# Design review: a nanobody against a bacterial phage-related protein

## The starting design and how it sat

The starting design was a 121-residue nanobody directed at a bacterial phage-related protein, possibly a single domain of it.

Target sequence: MPTLEIEGKQYQARCDFKFERTAEEKYNEKDESGNKQGGLRNVYLGLLEQRSSLYLIRFWDCALSHLKDKKPSVEKIEEALAKVIEDEGAKGAERLYKEAFQAVDQSGFFAVQVKRIWQDFDVLKKEIKQRVGETEAEFLKRKQEREDAKEMMAELEKLRKEMNK

Starting nanobody: QVQLQESGGGLVQAGGSLRLSCAASRSLSSKSEFNWYRQPPGMQRELVATIGDGDLEIYADSVKGRFTISRDRARNTVYLQMNSLKPEDTGVYYCNALDIFPELGIGFDYWGQGTQVTVSS

The predicted pose of the binder on its target:
């Protein structure tokens, strides 16, 4: 499990129920249709695809939830991550993303949830058909959306392999 | 992973024009949305213009009639044409893209590093 130095003290990430609770309470964002897809899913896929400080902060905010009253503030987590990036540059940022992603992806605790995320993508392999009452223009737009989703799924699979090397 | 690279910022006199560009490192989804934000000195970042699904354009009241957002899908580039510039338009301009995948139930949010626009009186 990765560690982070915050104000001179070493903190170790933990993948547990408190991690999951924080993810669901704070990061279970609605998609365009108003549906919530899962907070753990948000953090996991964000770490994989976006490589942004936002998802590093979300990961550590969740991963330190077992500390309760002793948990560093989000602002202190942000400052600590910024210091690693300032000190180590691009290599430091890369290490932070890989460590956080691997912690979730390879967690025995989240193994079922991670498996389900990837299984949900399998439905995109099914042929789509024009719906009753759907115009050809609407169907072609939905077909393009399916192709967009397949391309992103392939990119995510590629990134997962890269992040686990 | 998408990198956004802004260009076209600089120093210009009031009443002048600038054209900002934002190049994405790959094509985004058919449902993608691009935004221009700006951060004036000492102030919070604010939305300036949006180009979304179906190339629908939305503008902040402060820039309506002066600024135009447009998209070249072949070049994966979004533009902000800024005319009749005022000193109030001074700030760092950020490109933002939201890459949306309804069938996956996800969207990915990307930001450029920003480009400085300075409008002198």
């Amino acid at each position: 499990m990765p560690t982070l130095e915050i104000e001179g003290k070493q903190y170790q990430a933990r993948c547990d129920f408190k991690f999951e609770r924080t993810a669901e309470e704070k990061y279970n964002e609605k998609d365009e249709s108003g549906n919530k897809q899962g907070g753990l899913r948000n953090v996991y896929l964000g770490l994989l695809e976006q490589r942004s400080s936002l998802y590093l902060i979300r990961f550590w905010d969740c991963a330190l939830s077992h500390l309760k009253d002793k948990k560093p503030s989000v602002e202190k987590i942000e400052e600590a991550l910024a210091k690693v990036i300032e000190d180590e540059g691009a290599k430091g940022a890369e290490r932070l993303y890989k460590e956080a992603f691997q912690a979730v992806d390879q967690s025995g605790f989240f193994a079922v949830q991670v498996k389900r995320i990837w299984q949900d993508f399998d439905v995109l392999k099914k042929e789509i058909k024009q719906r009753v009452g759907e115009t050809e223009a609407e169907f072609l737009k939905r077909k393009q959306e399916r192709e967009d989703a397949k391309e992103m799924m392939a990119e995510l699979e590629k990134l997962r392999k890269e992040m686990n090397k | 992973q998408v990198q956004l690279q802004e260009s076209g910022g600089g120093l210009v006199q009031a009443g002048g024009s600038l054209r900002l560009s934002c190049a994405a490192s790959r094509s985004l989804s058919s449902k993608s949305e691009f935004n221009w934000y700006r951060q004036p000195p000492g102030m919070q970042r604010e939305l300036v213009a949006t180009i979304g699904d179906g190339d629908l354009e939305i503008y902040a009241d402060s820039v309506k009639g002066r600024f135009t957002i447009s998209r070249d899908r072949a070049r994966n580039t979004v533009y902000l044409q800024m005319n009749s510039l005022k000193p109030e338009d001074t700030g760092v301009y950020y490109c933002n893209a939201l890459d949306i995948f309804p069938e996956l139930g996800i969207g990915f949010d990307y930001w450029g590093q920003g480009t400085q626009v300075t409008v002198s009186s």

All structures and binding outcomes described here were predicted by computation, and none was measured. Residues are numbered sequentially along each chain, without an antibody numbering scheme.

The nanobody's CDR3 loop lay across a mostly helical surface. Its Phe101, Leu104, Ile106 and Phe108 covered a patch that included the target's Leu45, Phe121, Leu124 and Met152, while its Glu103 paired with target Arg146. To one side, CDR1 met target Glu145 and Asp148, and CDR2 reached target Lys141. Elsewhere, the binder's Gln1, Arg26, Asp109 and Tyr110 gathered around target Glu49, Gln50 and Arg51.

Each trial was made on, and compared with, the best design so far, called the incumbent.

## The helix bearing target Arg146 and Asp148

Trial 1 put lysine in place of Ser30 and isoleucine in place of Phe101. The serine had hydrogen-bonded to target Asp148 through backbone and side chain, and the phenylalanine had rested against target Asp148 and Met152. In this variant, the binder's predicted hold on the target was far weaker. No reliable pose emerged, and the loss of either the hydroxyl or the ring could have been responsible.

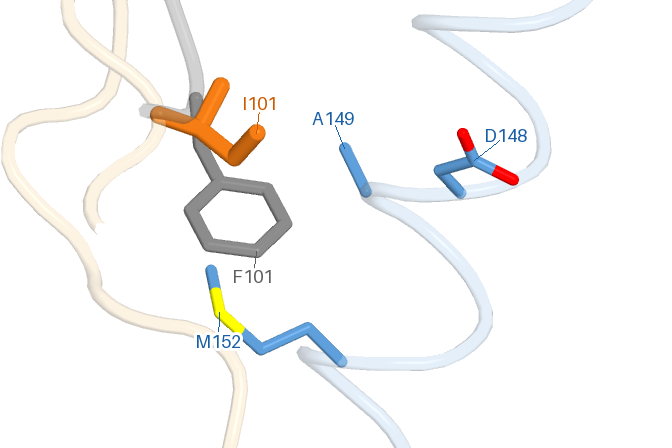
Isoleucine in place of Phe101 near target Asp148, Ala149 and Met152, with the old side chain gray, the new one orange and target residues blue. The close-ups each come from a single predicted structure, whose polar contacts are dashed; the text goes by what most predictions agree on, which may be fewer bonds.

Trial 2 introduced arginine in place of Glu103 and lysine in place of Gly105. The glutamate had lain against target Leu124 and Arg146, forming a salt bridge with the latter and a hydrogen bond to its backbone. The glycine's backbone had bonded to target Arg41. The mutant's modelled binding was greatly diminished, and its placement was uncertain. Adding positive charges near target arginines was a plausible cause.

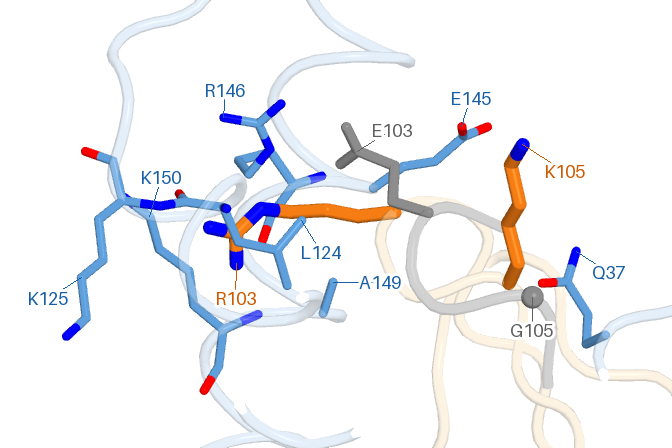
Arginine in place of Glu103 and lysine in place of Gly105, laid onto the incumbent's pose near target Gln37, Leu124 and Arg146.

Trial 3 put lysine alone in place of Glu103, the partner of target Arg146. The predicted effect was much weaker binding. There was no dependable structure to inspect, but a charge reversal here was enough by itself, perhaps through repulsion from Arg146.

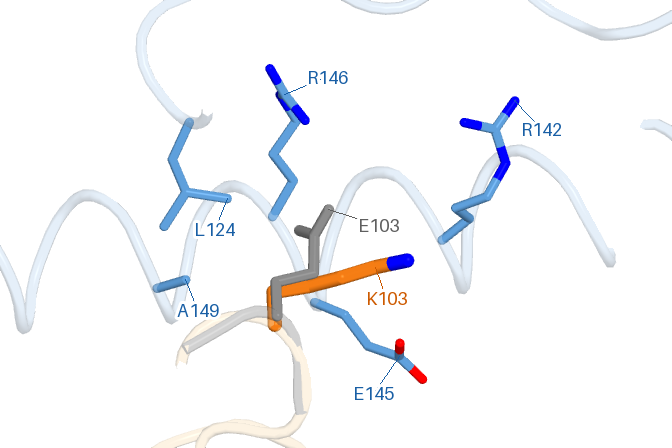
Lysine in place of Glu103, beside target Leu124, Arg142 and Arg146.

Trial 4 put proline in place of the same Glu103. With this substitution, binding was predicted to stay about the same, and the starting design remained the incumbent. The proline settled against target Glu145 and Ala149. Elsewhere, binder Gln1 lost its backbone-to-backbone bond with target Glu49, and binder Ile106 and Tyr110 drew away from target Leu45 and Gln50, respectively. The salt bridge thus appeared dispensable, suggesting that lysine had suffered mainly from its positive charge.

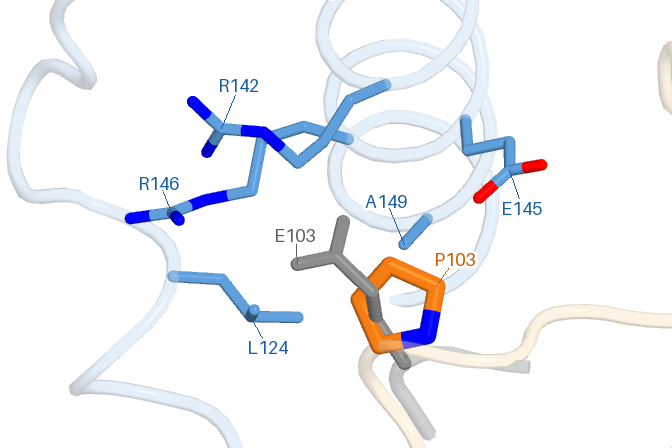
Proline in place of Glu103, beside target Glu145, Arg146 and Ala149.

## Polar contacts at target Glu49, Asp148 and Arg41

Trial 5 combined leucine in place of Pro102 with tryptophan in place of Tyr110. The proline had only grazed target Glu32 and Glu145, whereas the tyrosine had hydrogen-bonded to target Glu49 and leaned on Gln50. This variant's computed hold on the target was far weaker, with no trustworthy pose. The proline may have shaped the loop, or the larger ring may have fitted poorly.

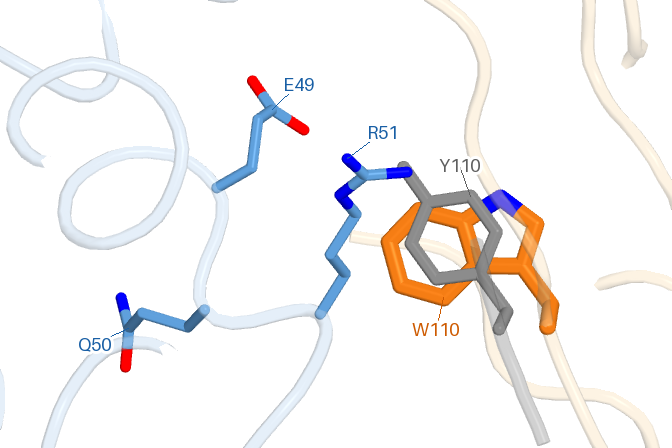
Tryptophan in place of Tyr110, near target Glu49, Gln50 and Arg51.

Trial 6 put arginine in place of Ser30 and phenylalanine in place of Tyr110, whose side chains had hydrogen-bonded to target Asp148 and Glu49, respectively. Predicted binding was sharply diminished in the mutant, which could not be placed with confidence. Both hydroxyls had gone, and either might have mattered. Offering a positive charge to the acidic Asp148 evidently did not rescue the pair.

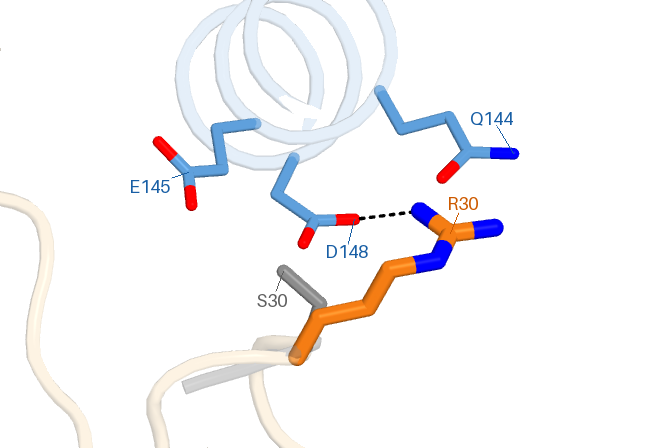
Arginine in place of Ser30, near target Gln144, Glu145 and Asp148.

Trial 7 introduced glutamate in place of Gly105, which had engaged target Arg41 through its backbone. The expected result was neither stronger nor weaker binding, and the substitution was not kept. The backbone bond survived and the new side chain touched target Gln37, while binder Tyr110 lost its packing against target Gln50. The position seemed to have room for a side chain, though this one brought no net benefit.

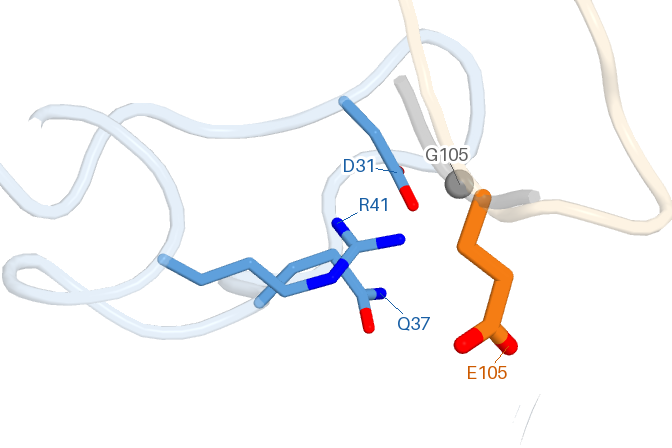
Glutamate in place of Gly105, among target Asp31, Gln37 and Arg41.

## The hydrophobic patch around target Met152

Trial 8 put tryptophan in place of both Phe101 and Leu104. The phenylalanine had covered target Asp148 and Met152. The leucine had nestled among target Phe121, Leu124, Ala149 and Met152, with its backbone bonded to target Arg41. With both tryptophans introduced, binding was expected to weaken greatly. No credible pose remained, possibly because one or both rings were too bulky for the space.

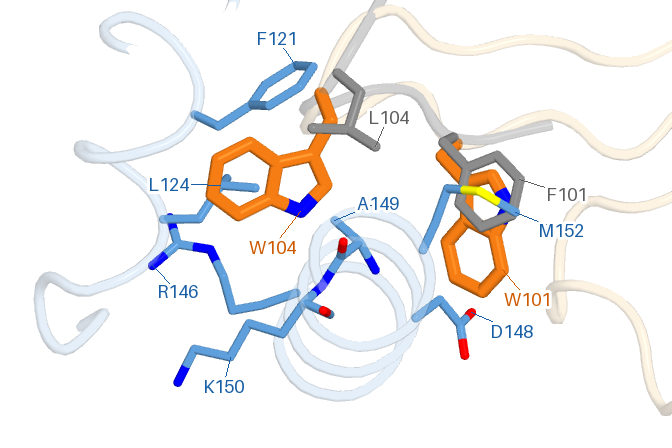
Tryptophans in place of Phe101 and Leu104, laid onto the incumbent's pose near target Phe121, Leu124, Asp148 and Met152.

Trial 9 set methionine in place of Asp99, which had only brushed target Met152. The variant's predicted hold was essentially unchanged, so the incumbent stood. Methionine made equally slight contact, which may explain why its hydrophobicity earned nothing. The binder also lost Gln1's backbone-to-backbone bond with target Glu49, Glu103's bond to the backbone of target Arg146, and Tyr110's packing against target Gln50.

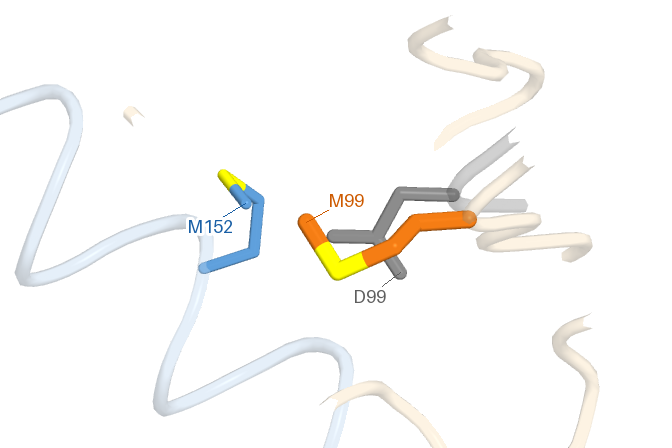
Methionine in place of Asp99, near target Met152.

Trial 10 put histidine in place of Phe108, whose ring had lain against target Leu45, Glu49, Gln50 and Met152. The mutant's computed binding was diminished. Histidine found no lasting contact, the pose shifted, and target Glu49 lost its hydrogen bonds with binder Gln1 and its salt bridge with binder Arg26. A smaller, more polar ring probably suited the leucine and methionine surface less well.

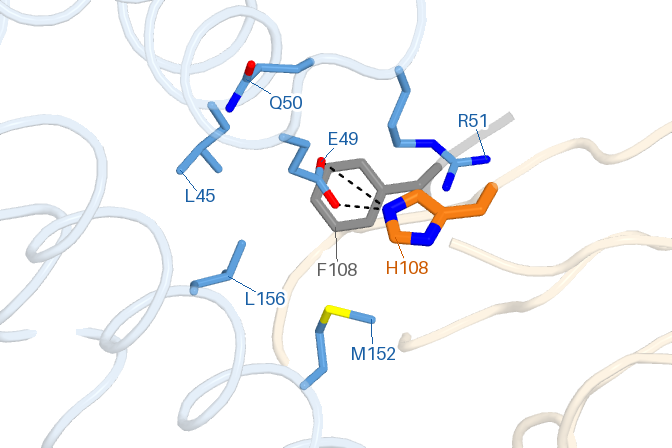
Histidine in place of Phe108, among target Leu45, Glu49, Gln50 and Met152.

Trial 11 paired tyrosine in place of Leu104 with leucine in place of Phe108. Both original residues had touched target Met152 and its hydrophobic neighbors. The modelled effect was far weaker binding, and the complex had no well-defined arrangement. Tyrosine may have crowded one site, or leucine underfilled the other, but the trial could not distinguish these explanations.

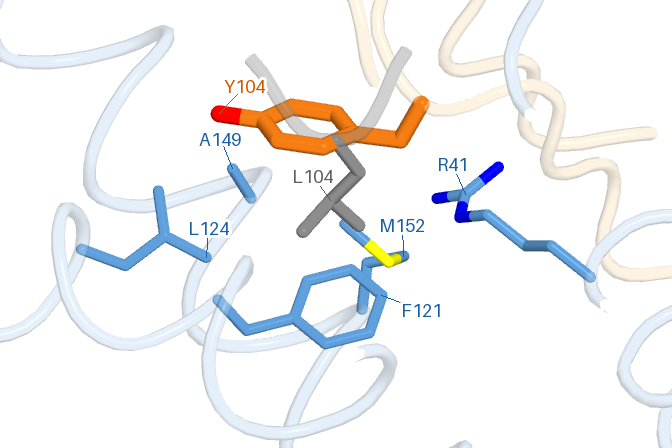
Tyrosine in place of Leu104, among target Phe121, Leu124, Ala149 and Met152.

## The base of CDR3 and target Gln50

Trial 12 put threonine in place of both Ser29 and Tyr110. The serine, in CDR1, had rested on target Asp148, and the tyrosine had engaged target Glu49 and Gln50. With these substitutions, binding was predicted to weaken severely. No reliable contacts could be read. Threonine may have been too short to replace the tyrosine, although added branching at position 29 could also have contributed.

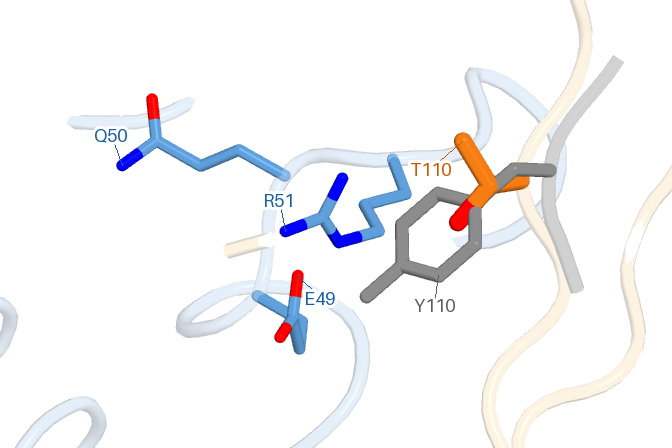
Threonine in place of Tyr110, near target Glu49, Gln50 and Arg51.

Trial 13 introduced glutamine in place of Asp109, whose backbone had hydrogen-bonded to target Gln50. In this variant, the binder's predicted hold was stronger, and it became the incumbent. Glutamine kept the same bond, while binder Gln1 lost its backbone-to-backbone bond with target Glu49 and binder Tyr110 its packing against Gln50. The contacts did not explain the gain, though removing a negative charge in the neighborhood of Glu49 may have helped.

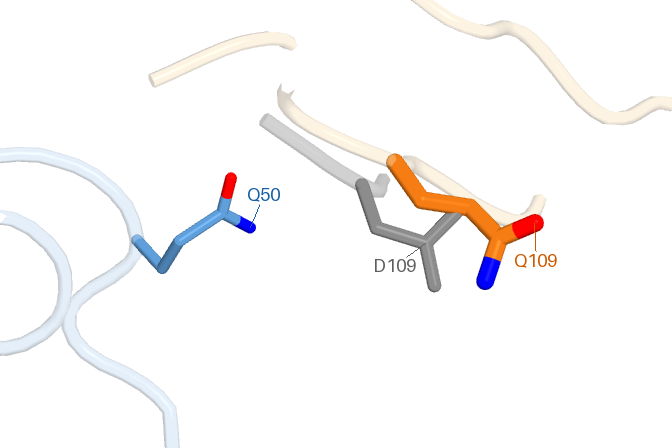
Glutamine in place of Asp109, beside target Gln50.

Trial 14 kept Gln109 and added asparagine in place of Asp99 and serine in place of Gly107. The aspartate had scarcely reached target Met152, and the glycine had made no persistent contact. Modelled binding was enhanced, and this mutant became the incumbent. Neither new residue gained a contact, so the interface offered no direct explanation. Charge removal or a less flexible loop might have helped, but neutral methionine at position 99 had brought no gain, and neither substitution could be credited alone.

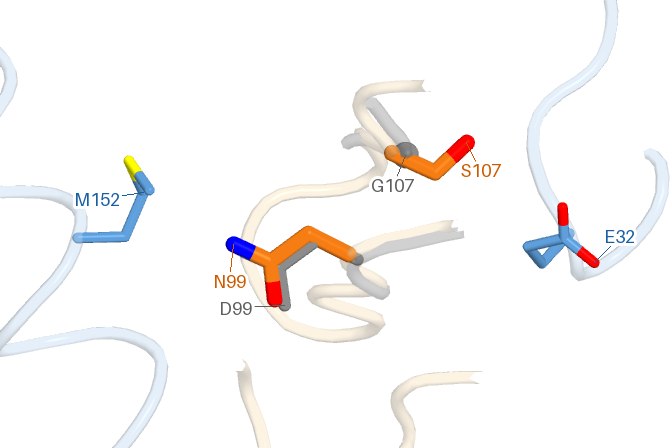
Asparagine in place of Asp99 and serine in place of Gly107, with target Glu32 and Met152.

Trial 15 put lysine in place of Gln109 and leucine in place of Tyr110. In the incumbent, the glutamine's backbone had bonded to target Gln50, and the tyrosine had both hydrogen-bonded to and rested against target Glu49. The predicted effect was much weaker binding, and the pair was discarded. No convincing pose was found. Loss of the tyrosine was a plausible cause, as in the earlier pairs that removed it, but the lysine could not be cleared.

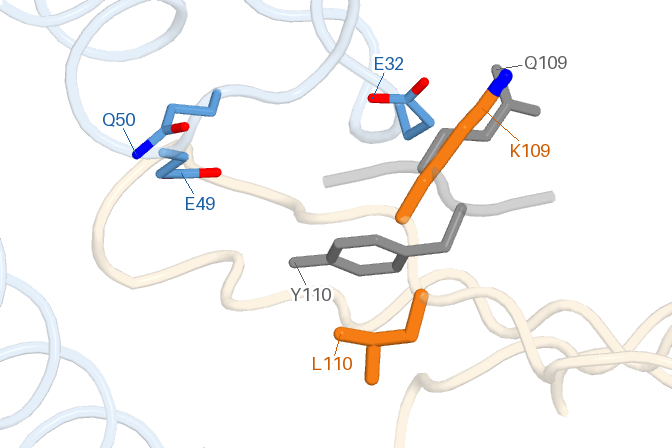
Lysine in place of Gln109 and leucine in place of Tyr110, near target Glu32, Glu49 and Gln50.

## The interface as a whole

The best design came from trial 14. It carried asparagine in place of Asp99, serine in place of Gly107 and glutamine in place of Asp109, and was predicted to bind better than the start.

Final nanobody: QVQLQESGGGLVQAGGSLRLSCAASRSLSSKSEFNWYRQPPGMQRELVATIGDGDLEIYADSVKGRFTISRDRARNTVYLQMNSLKPEDTGVYYCNALNIFPELGISFQYWGQGTQVTVSS

Its interface was modelled with moderate confidence. The central CDR3 contacts largely persisted, while binder Arg26 now formed its salt bridge with target Glu155 instead of Glu49. Binder Lys31 paired with target Glu145, although it also lay close to the like-charged target Lys141.

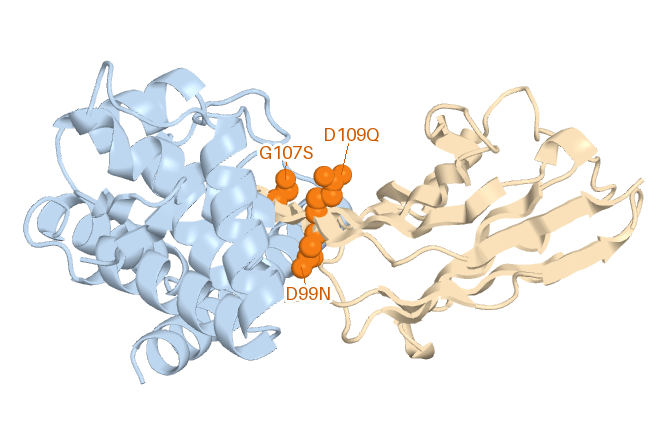
The whole final complex, with the target pale blue, the binder pale orange and the side chains that differ from the start as orange spheres.

The predictions favored a binder that covered the patch around target Met152 with Phe101, Leu104 and Phe108. The case for a nonpolar ring was clearest at binder position 108, while changes of size or shape at 101 and 104 fared badly but were tried only in pairs. Likewise, keeping small serines at 29 and 30 against target Asp148, and tyrosine at 110 against target Glu49, looked prudent, though none was changed alone.

Binder position 103 accepted glutamate or proline, but positive charge there, beside target Arg146, was the clearest thing to avoid. Position 105 kept its backbone bond to target Arg41 as either glycine or glutamate. The predicted gains came from leaving the hydrophobic residues intact and placing neutral polar side chains around them: glutamine at 109, then asparagine at 99 together with serine at 107.